# Nanobody design against a Verrucomicrobiota thioesterase

Target, a thioesterase from Verrucomicrobiota: MSLLKNIHAKFTTILQVRPDDIDMNKHVHSSRYLDYVLAARFDQMERCYKMPMQSFLDIGLSWYIKTSHIEFIRPLKINDHFSVTTNIESFYNKGVKIEFEINRKENNKICSKGFMDCSLIDINSGRSITIPDDIKKLYEI

Starting nanobody (numbered sequentially, not by an antibody scheme): QVQLVESGGGLVQAGGSLRLSCAASGSIAGALFLGWYRQAPGKQRELVAAIILYSILEYADSVKGRFTLSRDNAKNTVYLQMNSLKPEDTAVYYCNVVDNPEYWGQGTQVTVSS

The two are predicted to dock like this:
């Protein structure tokens, strides 16, 4: 029996709530949470995976969100610093499922969690493509 | 893999001082967050002081003017200088570093007697 390895690490980005993120209830508008996750993934692609979005664009490929699920547990507020931790849960034929968790740094409490299903797109055709094995291996860290 | 080792805790009389150290086994120069949390018995963990996004210094209101956070990148160490200590400062103090990935220390006890 072979040993199973963890092949998809968790990575974290720190962000701060901006004044324009706040709704009339002085809480971060629910629509902004996905933007935080996307910003974190872009940071993590470059800083952690060493494969920024531009590298995919240079070879005619792009990632985009197909579906997302977000649970709102505790609201983020003005001036909060928060962490966005993500990990790849699984690859499937034409996409990847990415889990995320958002925690407020000031009290270390979970504020949001969920996942995204992202697709790899051929920019010229606009069609989803099967993710090549060599691309999948870039994310085995 | 970065390991964090806290030191410098202990028992001190009210009004006294302690200096906490958090020594990292790797570079901290690129860290997005370097900070100290504390947790007293029966209380939630709270942020005490942090260097955020390389340069933003944040302190809890209860420690402003008494605690000073600093770092020495050459020694990969974060310091928390705690002056004018009060019994309310009694807690386990934890070092937290967010880079790639997030790391926590095991904690060091600070006890301030009246």

Nothing here is measured in a lab: every structure and every effect is a computed prediction.

## CDR1 and CDR2 at the target's strands

I52L changes a CDR2 isoleucine that rests against target His81. If this mutation were made, predicted binding would probably be compromised. The variant has no reliable pose, but since leucine is the same size, the branching of the side chain may matter.

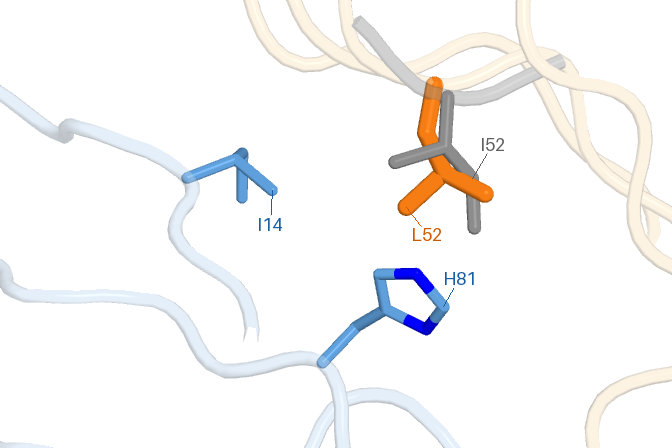
I52L near target Ile14 and His81, with the old side chain gray, the new one orange and target residues blue. Throughout, dashed lines are the polar contacts of just the one model drawn; the text goes by what most predictions agree on, which may be fewer bonds.

F33E replaces a CDR1 ring lying against target Ile14 and Lys105. Per the model, it probably impairs recognition of the target. The binder cannot be placed with confidence. Although glutamate could pair with lysine, this site likely prefers nonpolar cover.

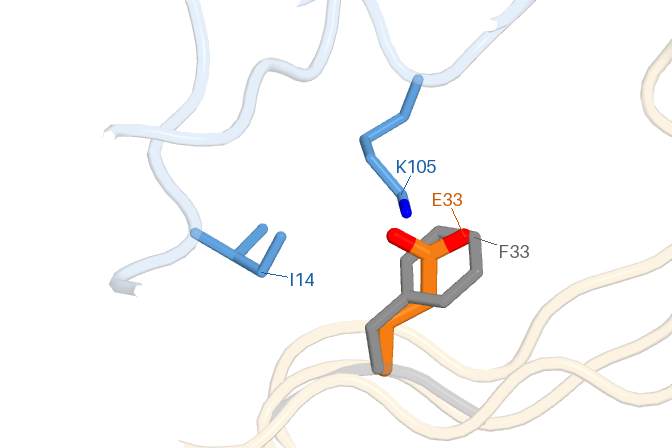
F33E overlaid on the parent's pose, with target Ile14 and Lys105.

L32Q alters the neighboring leucine, which touches target Thr13 and Ile14. The predicted interface is likely better than the parent's, and the mutation is carried forward. Gln32 still packs against target Ile14 and adds hydrogen bonds to its backbone and to target Asp43. The amide may help by reaching polar groups that leucine cannot use.

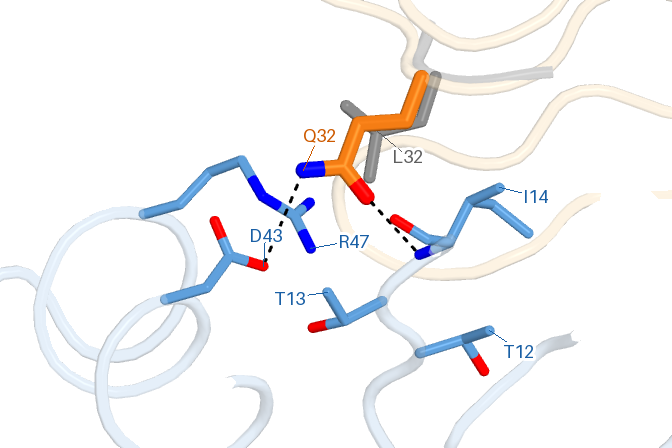
L32Q with target Thr13, Ile14 and Asp43.

I56L changes a CDR2 residue that only grazes target Gln16 and His81. For this binder, it is predicted to be binding-neutral, and it is not kept. Leu56 brushes target His81 alone, probably too lightly to matter.

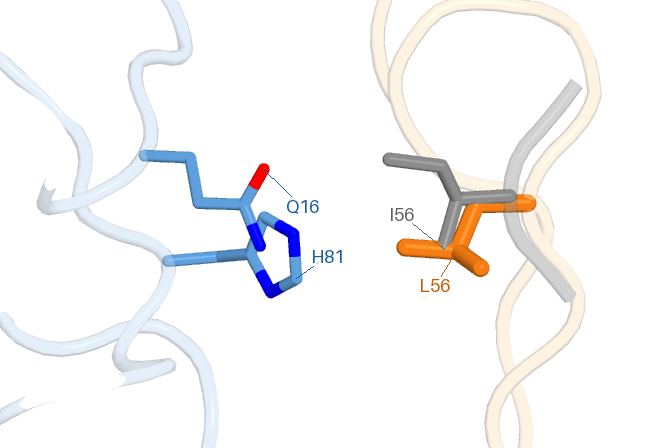
I56L beside target Gln16 and His81.

## The CDR loops around target Ile14 and Arg47

F33I, I52G, L53Q and N100K are made together. In the parent, Phe33 meets target Ile14 and Lys105, Ile52 meets target His81, and Leu53 meets target Ile14. Asn100, in CDR3, hydrogen-bonds to the target's Arg47 backbone and touches its Cys48. Carrying these mutations, the modelled complex appears far less stable than the parent. No dependable pose emerges. Lost nonpolar surface is a plausible cause, but no single mutation can be blamed.

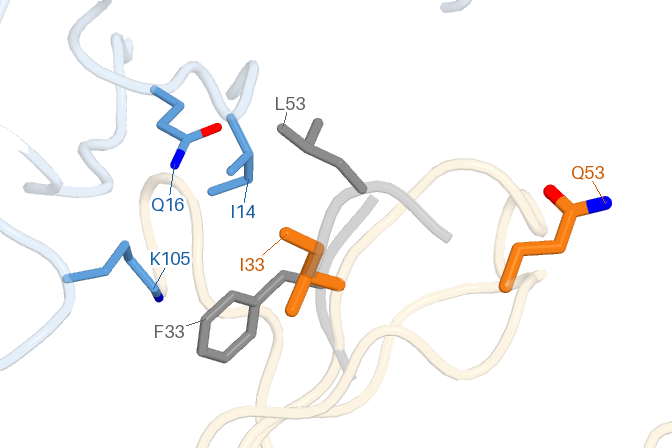
F33I and L53Q overlaid on the parent's pose, with target Ile14, Gln16 and Lys105.

V98L enlarges a CDR3 valine seated on target Thr12 and Ile14. With this mutation, predicted binding would probably be severely compromised. Leu98 touches the same residues, but contacts shift elsewhere. Binder Asn100 gains a hydrogen bond to the target backbone, while binder Gln32 and Gln44 lose theirs to target Asp43 and Lys109, respectively. The different shape may nudge the whole binder out of position.

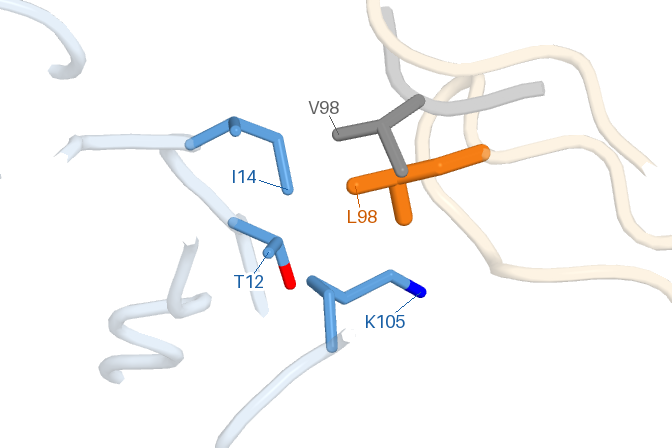
V98L with target Thr12, Ile14 and Lys105.

Q32F, F33G, D99Y and N100W alter both CDR1 and CDR3. The parent's Gln32 bonds to target Ile14 and Asp43, and its Phe33 covers target Ile14 and Lys105. Its Asp99 forms a salt bridge with target Arg47, and its Asn100 contacts target Arg47 and Cys48. Per the model, the set probably impairs recognition greatly. There is no trustworthy pose, so added bulk and the missing ring at position 33 are only candidate explanations.

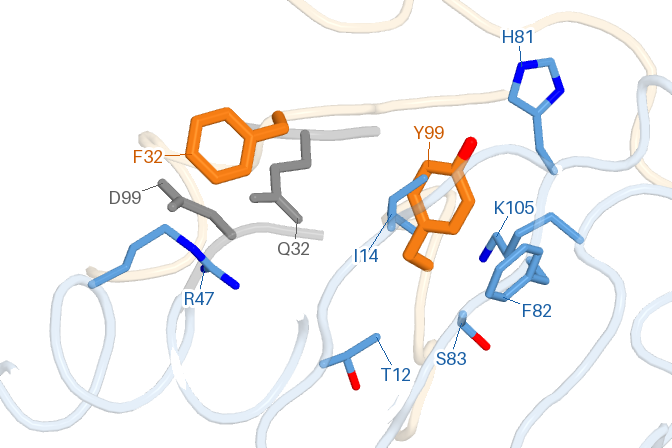
Q32F and D99Y overlaid on the parent's pose, with target Thr12, Ile14 and Arg47.

L53W, D99N, N100F and P101V combine a CDR2 mutation with a new stretch of CDR3. The old residues touch target Ile14 (from Leu53), Arg47 (from Asp99 and Asn100), Cys48 (from Asn100) and Phe11 (from Pro101). The predicted interface is likely better than the parent's, so this variant becomes the parent.

Trp53 hydrogen-bonds to the backbone of target Ile14 and spreads over target Ile14, Leu15, Gln16 and His81. Phe100 lies against target Phe11, Arg47 and Cys48, and its backbone pairs with that of target Thr12. Asn99 gives up the salt bridge but keeps a backbone hydrogen bond to target Arg47, while Val101 stays on target Phe11. The new bonds and packing may explain the gain, which belongs to the set as a whole.

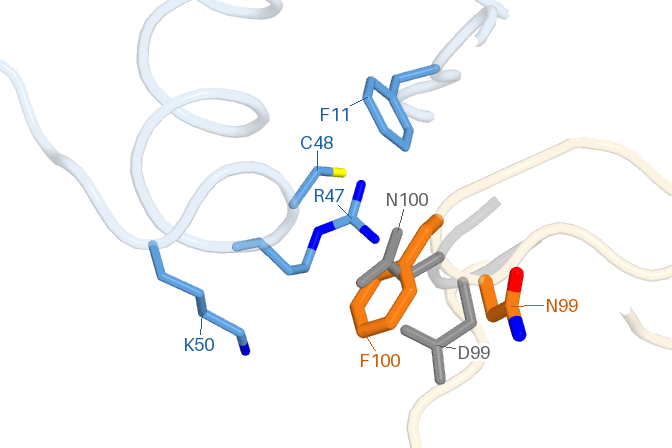
N100F and D99N with target Phe11, Arg47 and Cys48.

S55T changes a CDR2 serine with no consistent target contact. For this binder, it is expected to be binding-neutral, and the parent stays. Thr55 also makes no lasting contact. Binder Glu58 loses its hydrogen bond to target His81, which suggests that this bond contributes little.

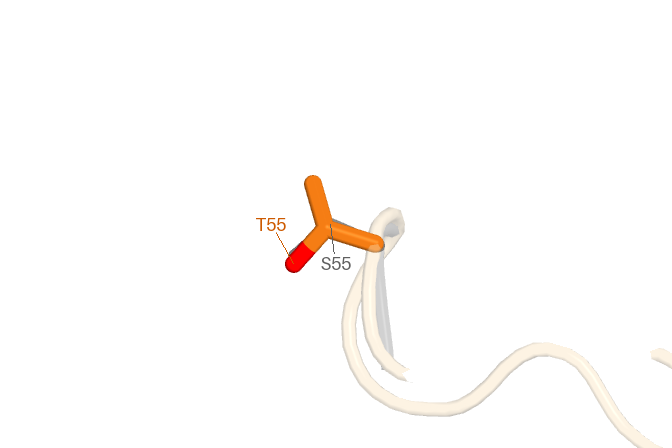
S55T, with no target residue close enough to be drawn.

Q32A, F33W, E58A and N99S are combined. The parent's Gln32 contacts target Ile14 and Arg47, and its Phe33 contacts target Ile14 and Lys105. Its Glu58 bonds to target His81, and its Asn99 backbone to target Arg47. Carrying all four, the modelled complex appears about as stable as the parent, which is retained.

Ala32 still touches target Ile14, Trp33 extends to target His81, and Ser99 keeps the backbone bond. Ala58 makes no steady contact, and binder Trp53 loses its hydrogen bond. Gains and losses may cancel.

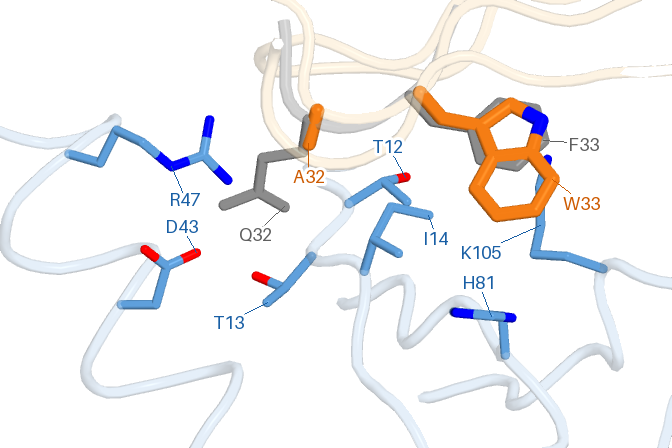
Q32A and F33W with target Ile14, Arg47, His81 and Lys105.

## CDR3 and CDR1 around target Thr12 and Lys105

V98Q puts a longer, polar side chain where valine contacts target Thr12 and Ile14. If it were made, predicted binding would probably suffer badly. Gln98 keeps both contacts and even hydrogen-bonds to target Lys105, so the contacts do not explain the drop. Together with V98L, it suggests a site that needs a compact residue.

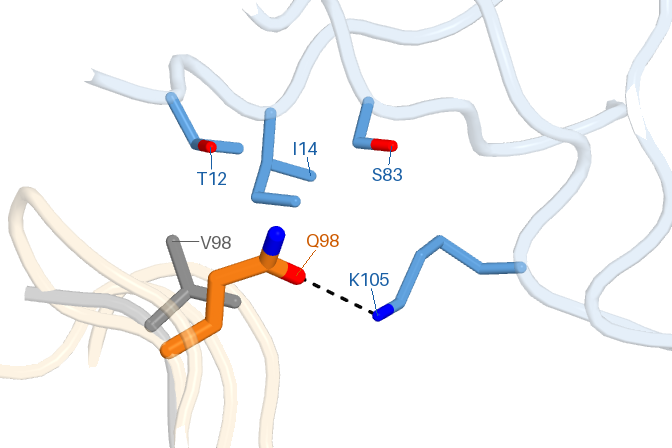
V98Q with target Thr12, Ile14, Ser83 and Lys105.

E102G removes the CDR3 side chain that forms a salt bridge with target Lys105. Per the model, it probably impairs recognition severely. No convincing pose is found. The charge pair is likely an anchor, although glycine could also loosen the loop.

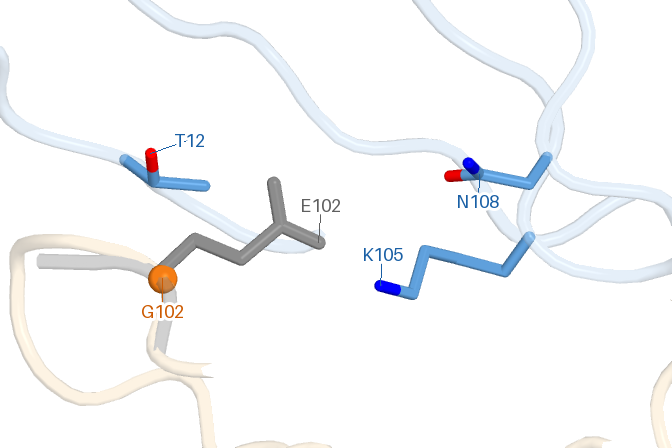
E102G overlaid on the parent's pose, with target Thr12, Lys105 and Asn108.

Q32R, F33Q, V98T and F100K replace three residues that converge on target Ile14, plus the ring beside target Phe11, Arg47 and Cys48. The predicted interface is likely far worse than the parent's, and the binder's placement is uncertain. New positive charges near target Arg47 may be repelled, and nonpolar packing may suffer, but these effects cannot be separated.

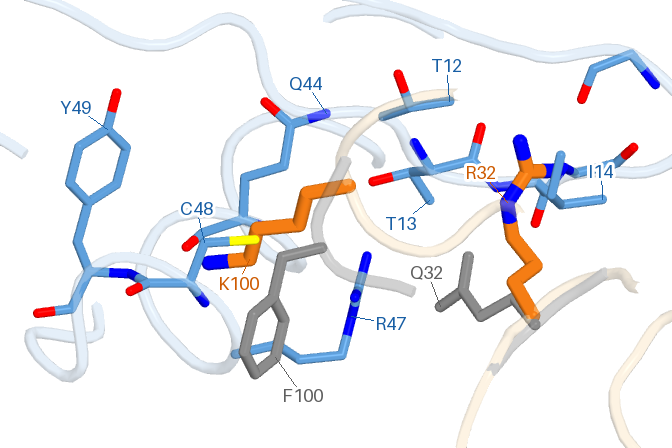
Q32R and F100K overlaid on the parent's pose, with target Thr12, Ile14, Arg47 and Cys48.

Q32M replaces the glutamine that bonds to the target's Ile14 backbone and leans on its Ile14 and Arg47. For this binder, the mutation is computed to be binding-neutral, and Gln32 stays. Met32 packs against target Thr13, Ile14 and Arg47 without that bond. In this parent, packing by a flexible chain can apparently stand in for it.

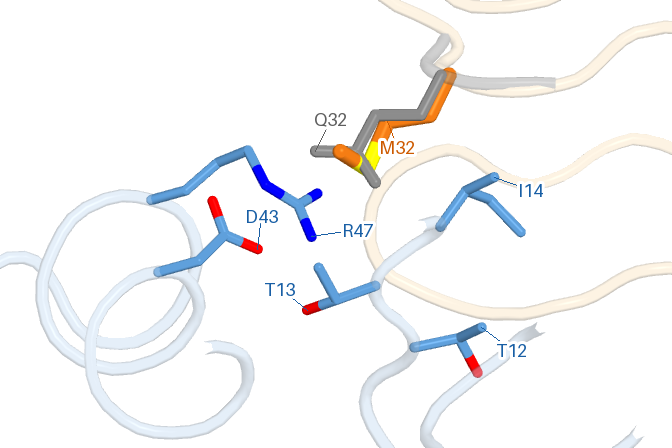
Q32M with target Thr13, Ile14 and Arg47.

F33L, V98F, N99A and E102D are made together. Binder Phe33 and Val98 share target Ile14, the Asn99 backbone bonds to target Arg47, and Glu102 pairs with target Lys105. Carrying the set, the predicted complex appears much less stable than the parent. Its pose is too uncertain to yield contacts. A bulky residue 98 is a reasonable suspect given the single mutations there, but the shorter acid or the lost ring could also contribute.

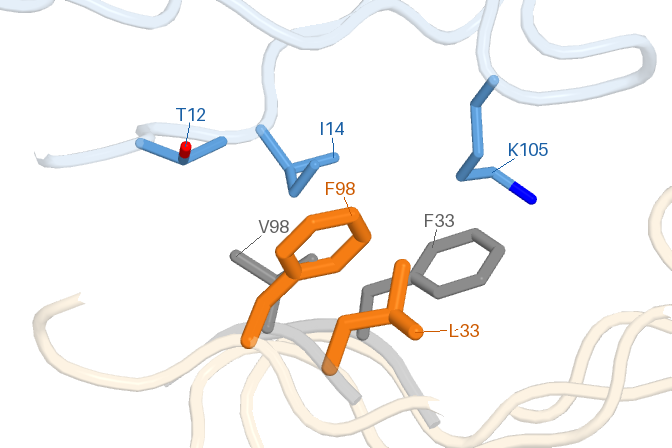
V98F and F33L with target Thr12, Ile14 and Lys105.

## Side chains and backbone near target Arg47

F100P replaces the ring lying on target Phe11, Arg47 and Cys48, at a position whose backbone bonds to target Thr12. With this mutation, predicted binding would probably be untouched, and it is not adopted. Pro100 keeps the backbone bond and touches target Phe11 and Cys48, so the aromatic ring seems dispensable.

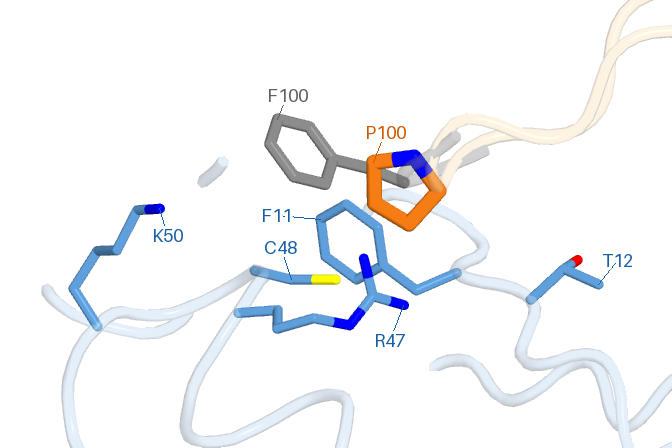
F100P with target Phe11, Thr12, Arg47 and Cys48.

Q32H puts a ring where glutamine contacts target Ile14 and Arg47. Per the model, it probably weakens recognition sharply. His32 keeps the packing and hydrogen bond at target Ile14 but no longer touches target Arg47. Binder Trp53 stops packing against target Ile14, Leu15 and Gln16. The rigid ring may fit less easily than glutamine or methionine and disturb the neighboring loop.

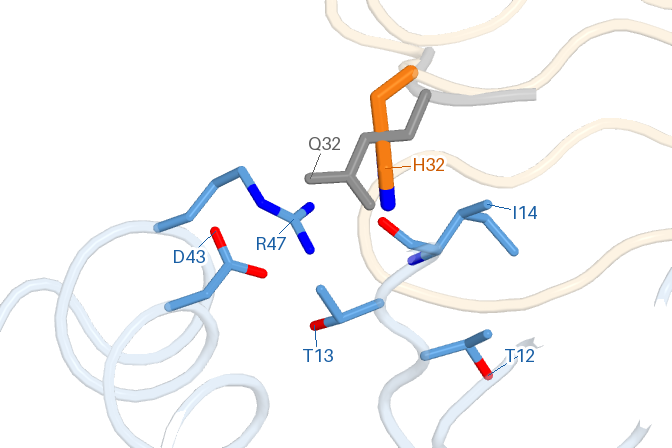
Q32H with target Ile14, Asp43 and Arg47.

F100G removes the side chain that rests on target Phe11, Arg47 and Cys48. The predicted interface is likely better than the parent's, and the mutation is kept. Gly100 retains only the backbone bond to target Thr12. Binder Gln32 regains its bond to target Asp43, while Trp53 draws away from target Leu15, Gln16 and His81. Phenylalanine, proline and glycine all make the backbone bond, so it probably matters more than the side chain, and glycine may let the loop settle more comfortably.

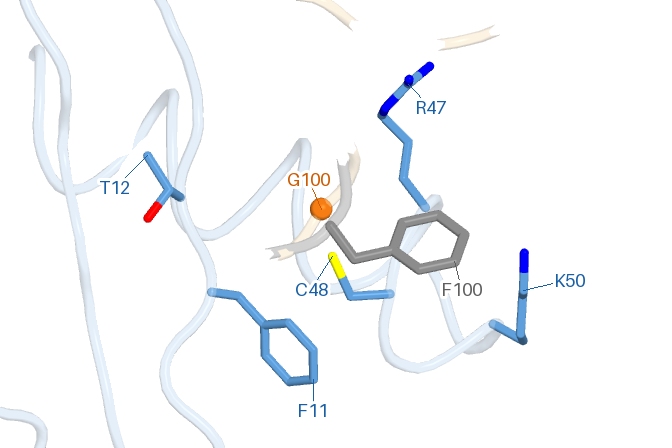
F100G with target Phe11, Thr12, Arg47 and Cys48.

## The whole interface

The best design carries L32Q, L53W, D99N, N100G and P101V. It has a confidently modelled interface and is predicted to bind far better than the starting nanobody.

Its sequence: QVQLVESGGGLVQAGGSLRLSCAASGSIAGAQFLGWYRQAPGKQRELVAAIIWYSILEYADSVKGRFTLSRDNAKNTVYLQMNSLKPEDTAVYYCNVVNGVEYWGQGTQVTVSS

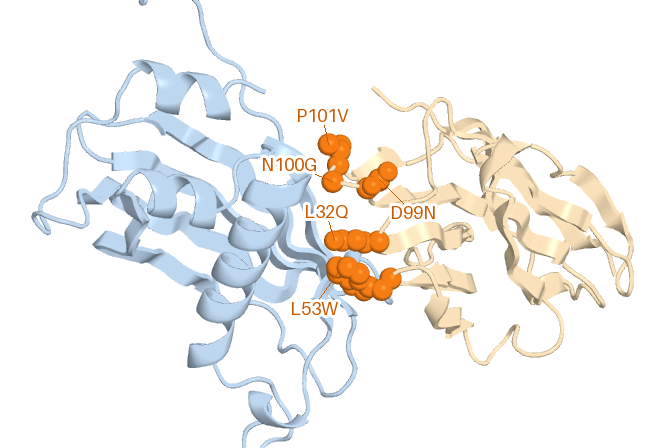
The final complex, with the target pale blue, the binder pale orange and side chains that differ from the start as orange spheres.

The predictions favor a binder that surrounds target Ile14 and Lys105. At the isoleucine, they favor a compact Val98, an aromatic residue 33, and a flexible glutamine or methionine at 32. Binder Trp53 adds packing and a hydrogen bond there, though it is never tested alone, and Ile52 is preferred over leucine against target His81.

Target Lys105 calls for the negative charge of binder Glu102, with further contacts from binder Phe33, Tyr37 and Asn96. The unvaried framework residues Gln44, Leu47 and Trp104 meet target Lys109, Glu106 and Asn108, respectively. At binder position 100, backbone pairing with target Thr12 is favored, and glycine does best among the residues tried.

The predictions argue against longer side chains at 98, histidine at 32, an acid at 33 and removal of the side chain at 102. Conservative mutations at binder positions 55 and 56 appear to matter little.